Q: How does a nanobody hold a surface where positively charged side chains lie among aromatic and aliphatic ones? That is the problem on the bacterial large ribosomal subunit protein uL24, and these are the sequences.

Target: MHVKKGDKVKVISGKDKGKSGVITHAFPKDNKVVIDGVAMAKRHLKGSAGKVGRIVERPRPIDASNVQKIEK

Starting nanobody: QVQLVESGGGLVQAGGSLRLSCAASGRTLSIFQAGWFRQAPGKEREFVAVVSWISGSTDYAHSVKGRFTISRDNAKNTVYLQMNSLKPEDTAVYYCAVETVWSRPGEFDYWGQGTQVTVSS

Co-folded model of the target and the binder:
């Protein structure tokens, strides 16, 4: 896989094309990466004991073929 | 694909302390966050604490804030719960749980089998 955890990358195809960020997780066997700020998935969580209801959002894995290293 | 094993539970007097450990194995590089939950007899399982695997950011249930501390050691793939100033109300089975990057956001898909904590008065 042409990128690794810690690389700064740009999304070059797909629905997040043009976005950039740092790889936080890399999975060479699956050809997948997780990029901070890219492919954000949202879910509304109901409240429970000790926590209020809220919307959570975090990056989901995307195919590494959609990204290109942009530094170093 | 993440396996979790809790340890450190036991019987302790009120005011005492215990430290729980949760060892993760399997696809541990996929972990996004880890947490502790507990269930007392006849009650629903409740959130206790959570820590982000990447940032180390933590959050706590109001009932344990200031008394419990969650931490993680990424090199050992282990999450800890330091429980101080224990009360009889803390008596429960404590479960370690993990959300991976493959999970639905906020969903803990992988659970340990639990460790009993009993606080006597």
């Amino acid at each position: 896989m042409h990128v690794k955890k810690g690389d700064k990358v740009k999304v070059i195809s797909g629905k997040d094309k043009g976005k950039s960020g740092v790889i936080t997780h890399a999975f060479p066997k699956d050809n997948k990466v997780v990029i901070d700020g890219v492919a954000m998935a949202k879910r509304h969580l109901k409240g429970s004991a000790g926590k209020v209801g809220r919307i959570v959002e975090r990056p989901r894995p995307i195919d590494a073929s959609n990204v290109q290293k942009i530094e170093k | 694909q993440v396996q979790l094993v809790e340890s450190g539970g036991g019987l302790v007097q009120a005011g005492g302390s215990l430290r729980l450990s949760c060892a993760a194995s399997g696809r541990t590089l996929s972990i996004f966050q880890a947490g502790w939950f507990r269930q007392a007899p006849g009650k629903e399982r409740e959130f206790v604490a959570v820590v982000s695997w990447i940032s180390g950011s933590t959050d706590y249930a109001h009932s344990v804030k200031g008394r419990f501390t969650i931490s993680r050691d990424n090199a050992k793939n282990t999450v800890y719960l330091q429980m101080n100033s224990l009360k009889p109300e803390d008596t429960a089975v404590y479960y370690c749980a993990v959300e991976t990057v493959w999970s639905r956001p906020g969903e803990f898909d992988y659970w340990g089998q639990g460790t009993q904590v009993t606080v006597s008065s």

A: The site is mostly strands, offering charges to pair, backbone to hydrogen-bond and nonpolar surface to cover. All structures and effects on binding here are computed, not measured, and reflect how a model scores its predicted interface. Numbering is sequential along each chain, not by an antibody scheme.

The binder's CDR3 lies across the target's Phe27, Arg43 and Arg58, while CDR1 meets His25, Phe27, Asp30 and Arg58. Each variant is compared with the parent sequence, the best design up to that point.

Q: What do the binder replacements L29M and I31P do in CDR1?

A: The variant scores below the parent sequence and has no reliable pose. In the parent, Leu29 only grazes the target's His25 and Phe27, while Ile31 makes a backbone hydrogen bond to His25. Proline restricts the backbone and lacks an amide hydrogen, so it could disturb that bond, but its effect cannot be separated from the methionine's.

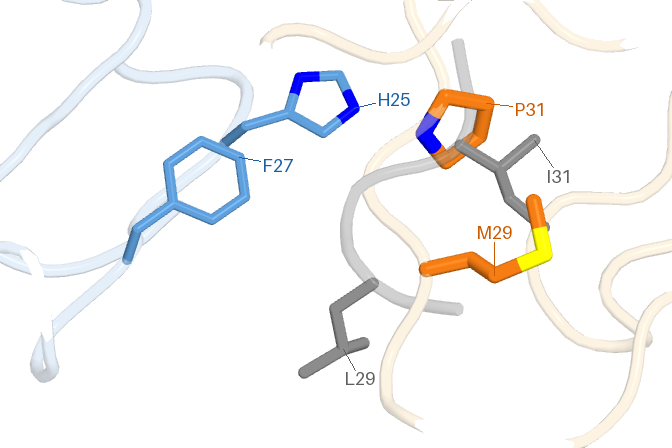
Binder replacements L29M and I31P near target His25 and Phe27, with old side chains gray, new ones orange and target residues blue. The close-ups each come from a single predicted structure, whose polar contacts are dashed; the text counts only contacts that most of the models share.

Q: What about L29E with I54V in CDR2?

A: This pair scores far above the parent sequence, and both replacements are carried forward. Glu29 rests against the target's Phe27, which leucine hardly reached. The smaller Val54 touches the target's Thr24, whereas isoleucine touched His25. The two loops may sit more comfortably, though neither replacement can claim the gain alone.

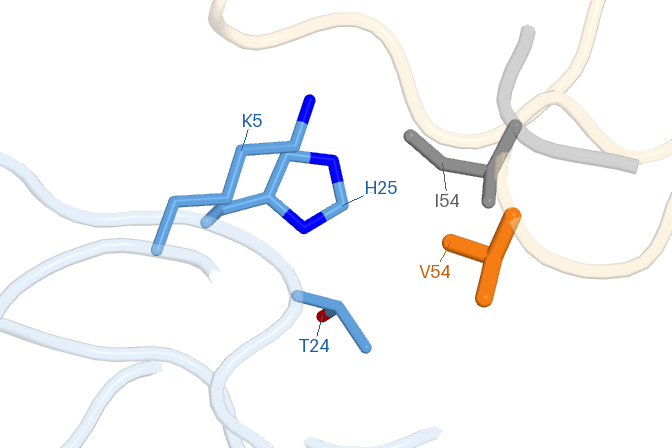
Binder I54V with target Lys5, Thr24 and His25.

Q: And F32Y in CDR1?

A: It scores level with the parent sequence, so Phe32 stays. Tyrosine keeps the ring's contact with the target's Arg58 and also reaches Pro59, but the extra reach brings no clear predicted benefit.

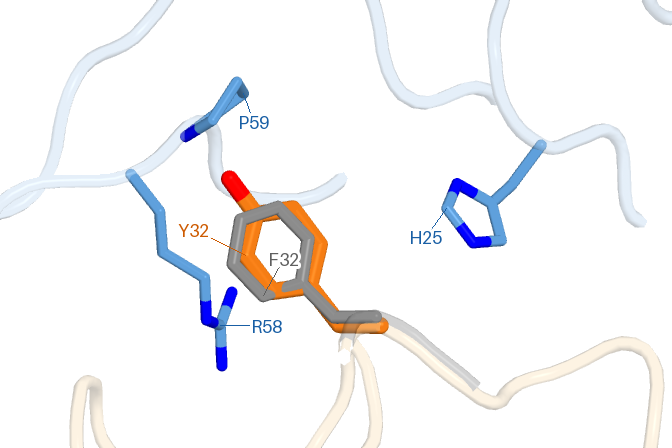
Binder F32Y with target His25, Arg58 and Pro59.

Q: How does E29Y fare?

A: It falls far below the parent sequence. Both glutamate and tyrosine lie against the target's Phe27, so the contacts do not explain the drop. An aromatic neighbor does not guarantee that a second ring will help.

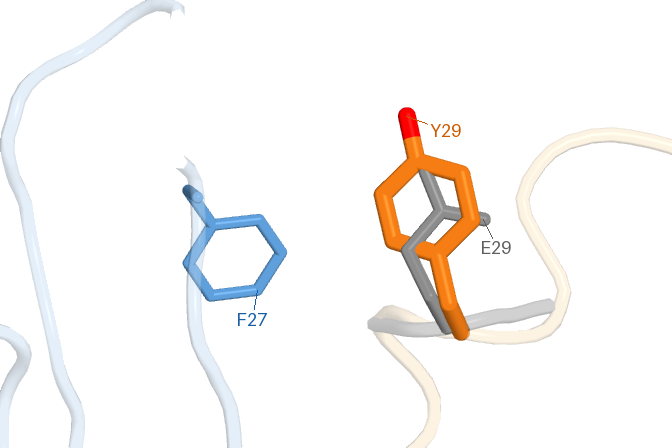
Binder E29Y beside target Phe27.

Q: What happens with V54I plus W102F in CDR3?

A: The score is far below the parent's, and the model cannot place the binder with confidence. The parent's Val54 touches the target's Thr24, and Trp102 spans Phe27, Lys32 and Pro61. A smaller ring may cover that patch less well, but the return to Ile54 could also contribute.

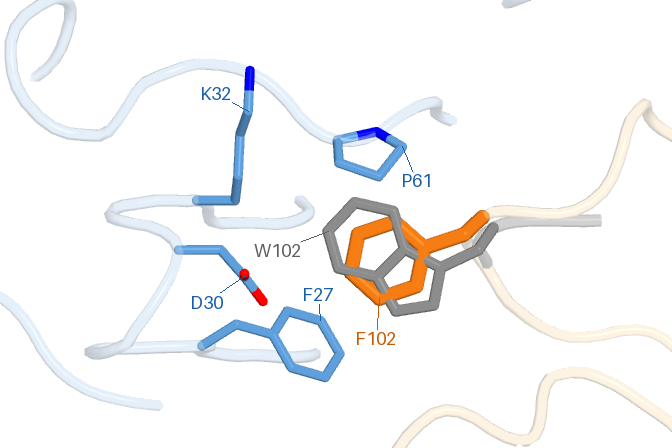
Binder W102F with target Phe27, Asp30, Lys32 and Pro61.

Q: Suppose F32R is combined with R104Y in CDR3.

A: That variant scores far below the parent sequence, with no dependable pose. It removes the binder's Arg104 from beside the target's Arg43, but puts a new arginine where Phe32 met the target's Arg58. Repulsion there is plausible, although this pair does not isolate it.

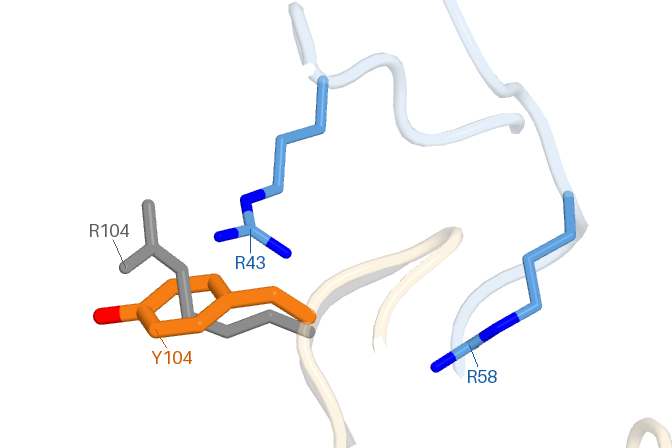
Binder R104Y, overlaid on the parent's pose, with target Arg43 and Arg58.

Q: What does E99V do in CDR3?

A: Alone, it drops the score far below the parent's and leaves the pose uncertain. Glu99 forms a salt bridge with the target's Arg58. Valine cannot supply that negative charge, which suggests the bridge helps anchor the loop.

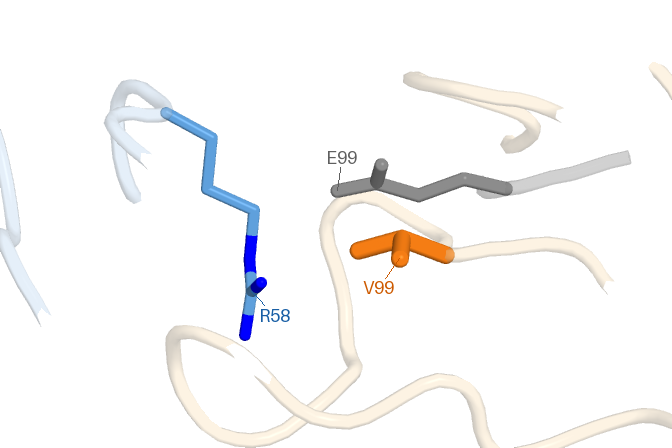
Binder E99V beside target Arg58.

Q: And P105W, further along that loop?

A: Tryptophan scores far below proline, and no convincing complex emerges. The binder's Pro105 nestles against the target's Ala41, Arg43 and Arg58, with a backbone hydrogen bond to Arg43. A rigid double ring is probably too bulky for that space.

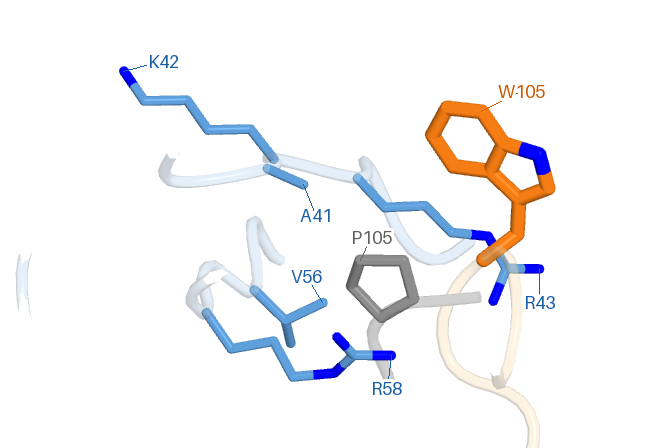
Binder P105W, overlaid on the parent's pose, with target Ala41, Lys42, Arg43, Val56 and Arg58.

Q: How about V54I with P105I?

A: Together they score below the parent sequence. Ile54 touches the target's His25 as well as Thr24. Ile105 keeps proline's contacts and hydrogen bond, and adds the target's Val56 and Arg60. More contact does not mean a better prediction here, and either replacement could be responsible.

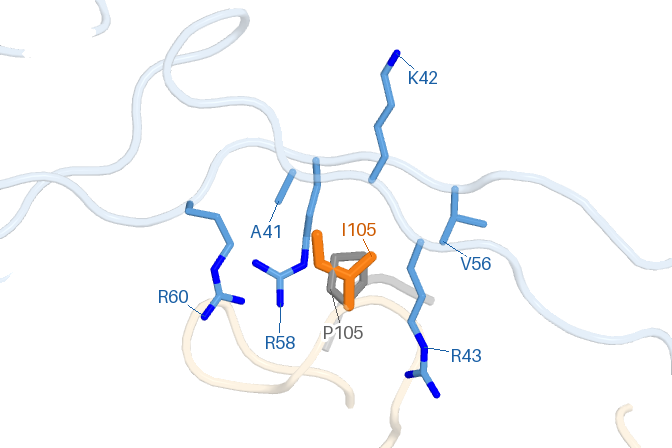
Binder P105I with target Ala41, Lys42, Arg43, Val56, Arg58 and Arg60.

Q: What comes of E29N with R104Y?

A: This variant lands below the parent sequence. Asn29 only brushes the target's His25 and Phe27, giving up glutamate's fuller contact with Phe27. Tyr104 still leans on the target's Arg43 without the like charge, but the binder's Pro105 loses touch with Ala41. Any electrostatic relief seems outweighed, though the cost cannot be assigned to one replacement.

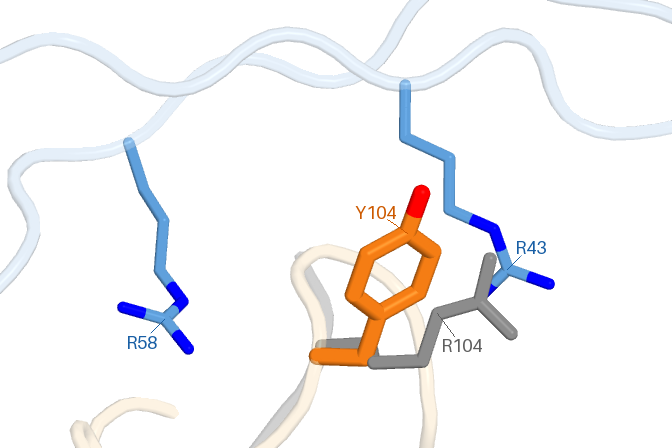
Binder R104Y with target Arg43 and Arg58.

Q: And F32N together with E99L?

A: They score far below the parent sequence, without a trustworthy pose. The target's Arg58 loses both the ring of Phe32 and the charge of Glu99. Given the result with Val99, losing the salt bridge may be enough, so this says little about asparagine.

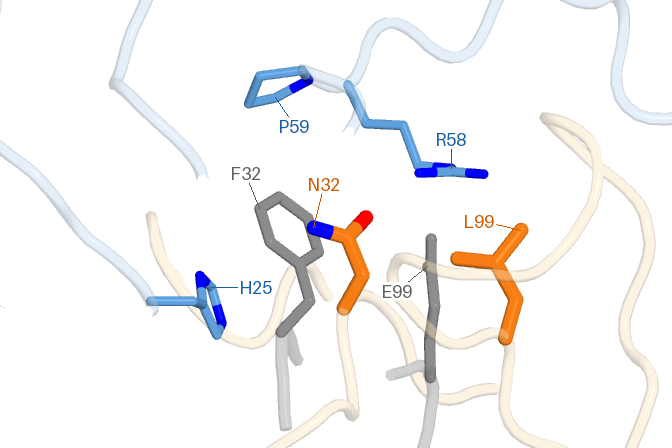
Binder F32N and E99L with target His25, Arg58 and Pro59.

Q: What is the outcome of E29L with V101P in CDR3?

A: The pair ends up far below the parent sequence, and its placement is unresolved. Glu29 touches the target's Phe27 in the parent. Val101 sits among His25, Phe27, Val34 and Pro61, and hydrogen-bonds through backbone to Arg58. Proline could upset both that fit and that bond, but the return to Leu29 may share the blame.

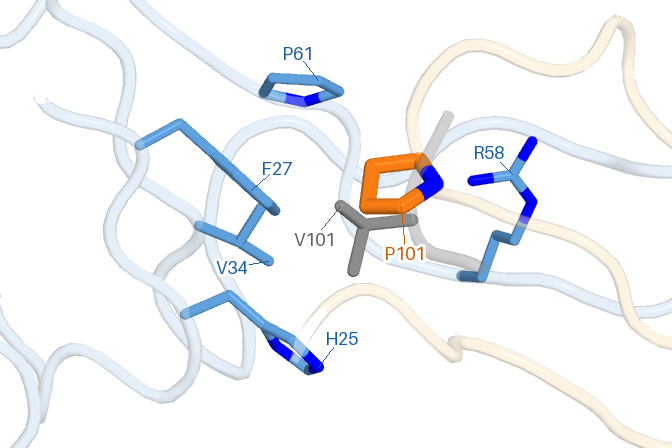
Binder V101P with target His25, Phe27, Val34, Arg58 and Pro61.

Q: What about R104H by itself?

A: Histidine scores below arginine. It keeps contact with the target's Arg43 and removes the close like charge, so the contacts offer no clear reason for the loss. Arginines can stack despite their charge, and the binder's Glu107, salt-bridged to Arg43, may soften the repulsion.

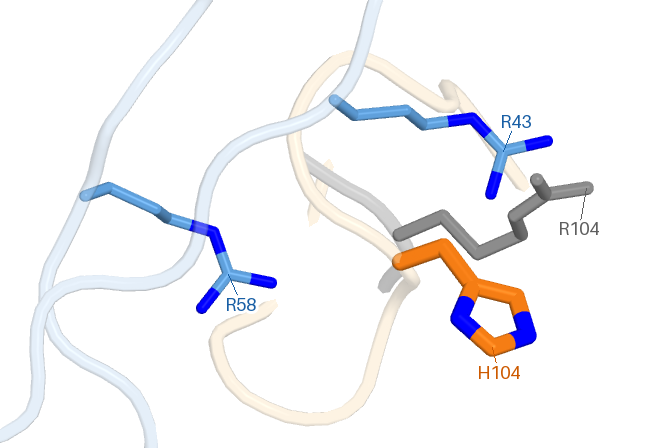
Binder R104H with target Arg43 and Arg58.

Q: How does E99S compare?

A: It scores far below the parent sequence and gives no settled pose. Serine is polar, but too short and uncharged to reproduce the salt bridge with the target's Arg58. Taken with valine, it suggests this position needs glutamate's charge and reach.

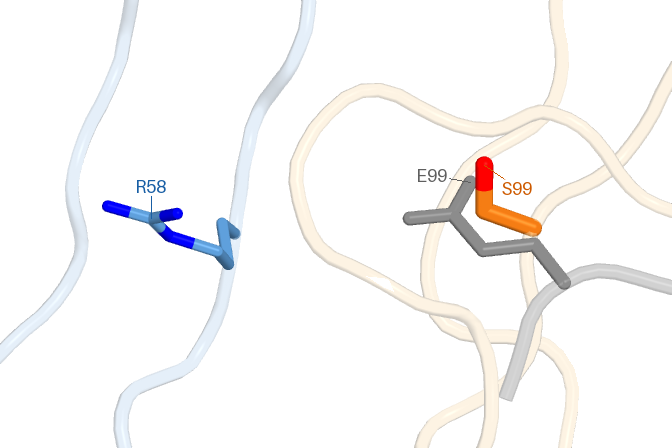
Binder E99S beside target Arg58.

Q: What does S103Y do in CDR3?

A: The score sinks far below the parent's, and the pose becomes unreliable. Ser103 contributes a backbone hydrogen bond with the target's Arg58. A large ring may crowd the loop where it must approach that strand closely.

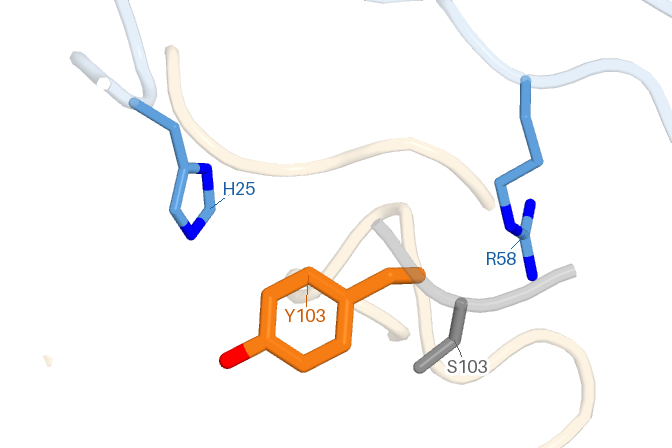
Binder S103Y with target His25 and Arg58.

Q: And S103L?

A: Leucine scores below serine, though less severely than tyrosine. The backbone hydrogen bond with the target's Arg58 survives, but no new contact appears. Both results fit a preference for a small side chain, or perhaps for serine's own hydroxyl.

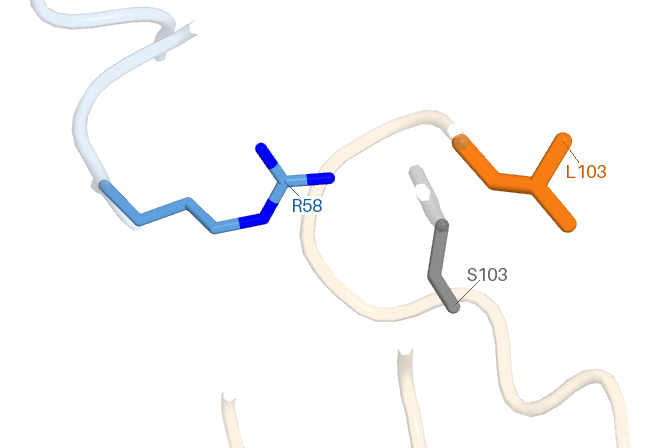
Binder S103L beside target Arg58.

Q: What happens with F32W?

A: It scores above the parent sequence, and Trp32 is carried forward. Phenylalanine touched only the target's Arg58, whereas tryptophan also reaches His25 and Pro59. Since tyrosine reached Pro59 without a gain, the likely advantage is the broader ring bridging to His25.

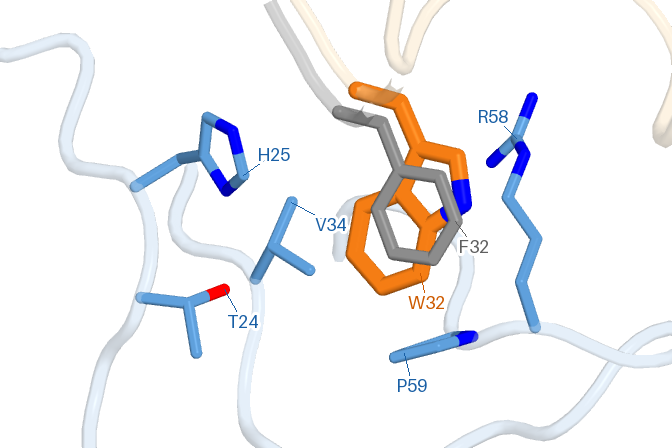
Binder F32W with target Thr24, His25, Val34, Arg58 and Pro59.

Q: How does P105V do on that new parent?

A: The two score about even, so proline stays. Val105 keeps the contacts with the target's Ala41, Arg43 and Arg58, including the backbone hydrogen bond, and adds Val56 and Glu57. The binder's Glu99 also settles against Arg58. These additions yield no clear predicted gain.

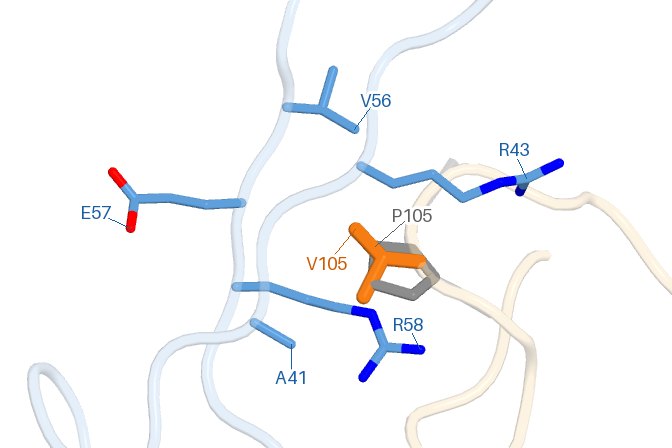
Binder P105V with target Ala41, Arg43, Val56, Glu57 and Arg58.

Q: And P105L?

A: Leucine comes out above the parent sequence and is kept. It preserves proline's contacts and hydrogen bond while adding the target's Lys42, Val56 and Glu57. Valine and isoleucine branch next to the backbone, and neither reached Lys42. Leucine branches further out, which may let it fill this space without tryptophan's bulk.

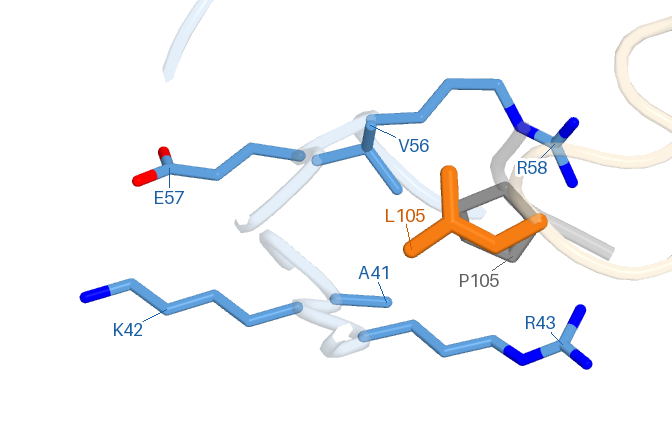
Binder P105L with target Ala41, Lys42, Arg43, Val56, Glu57 and Arg58.

Q: Which design is best overall?

A: It is the one carrying L29E, F32W, I54V and P105L. It scores far above the start, and its predicted interface is confident.

Final nanobody: QVQLVESGGGLVQAGGSLRLSCAASGRTESIWQAGWFRQAPGKEREFVAVVSWVSGSTDYAHSVKGRFTISRDNAKNTVYLQMNSLKPEDTAVYYCAVETVWSRLGEFDYWGQGTQVTVSS

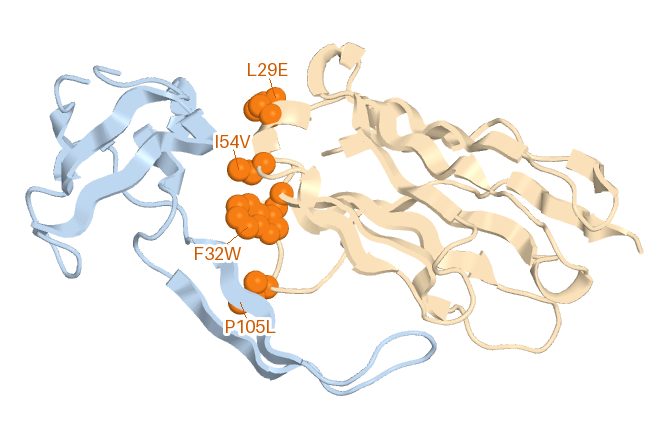
The whole final complex, with the target pale blue, the binder pale orange and side chains that differ from the start as orange spheres.

Q: What does this target want from a binder?

A: The predictions favor a binder organized around the target's Arg58, with Glu99 as its charge partner, a broad aromatic at position 32, and backbone hydrogen bonds from Thr100, Val101 and Ser103. The binder's Val101 and Trp102 cover the patch around the target's Phe27 and Pro61. Beside the target's Arg43, the predictions favor leucine at binder position 105 and retaining Arg104, with Glu107 supplying a salt bridge.

Glu29 and Val54 are favored as a pair. At the edges, the binder's Arg27 and Asp59 pair with the target's Asp30 and Lys51, and framework Glu46 and Phe47 meet the loop around Ala49, though these positions are untested.

The predictions argue against neutralizing binder position 99, enlarging 103, or placing tyrosine at 29 or tryptophan at 105. Prolines at 31 and 101 and phenylalanine at 102 are also suspect, though each appears only alongside another replacement. Added contact or the removal of a like charge is not enough by itself to improve predicted binding.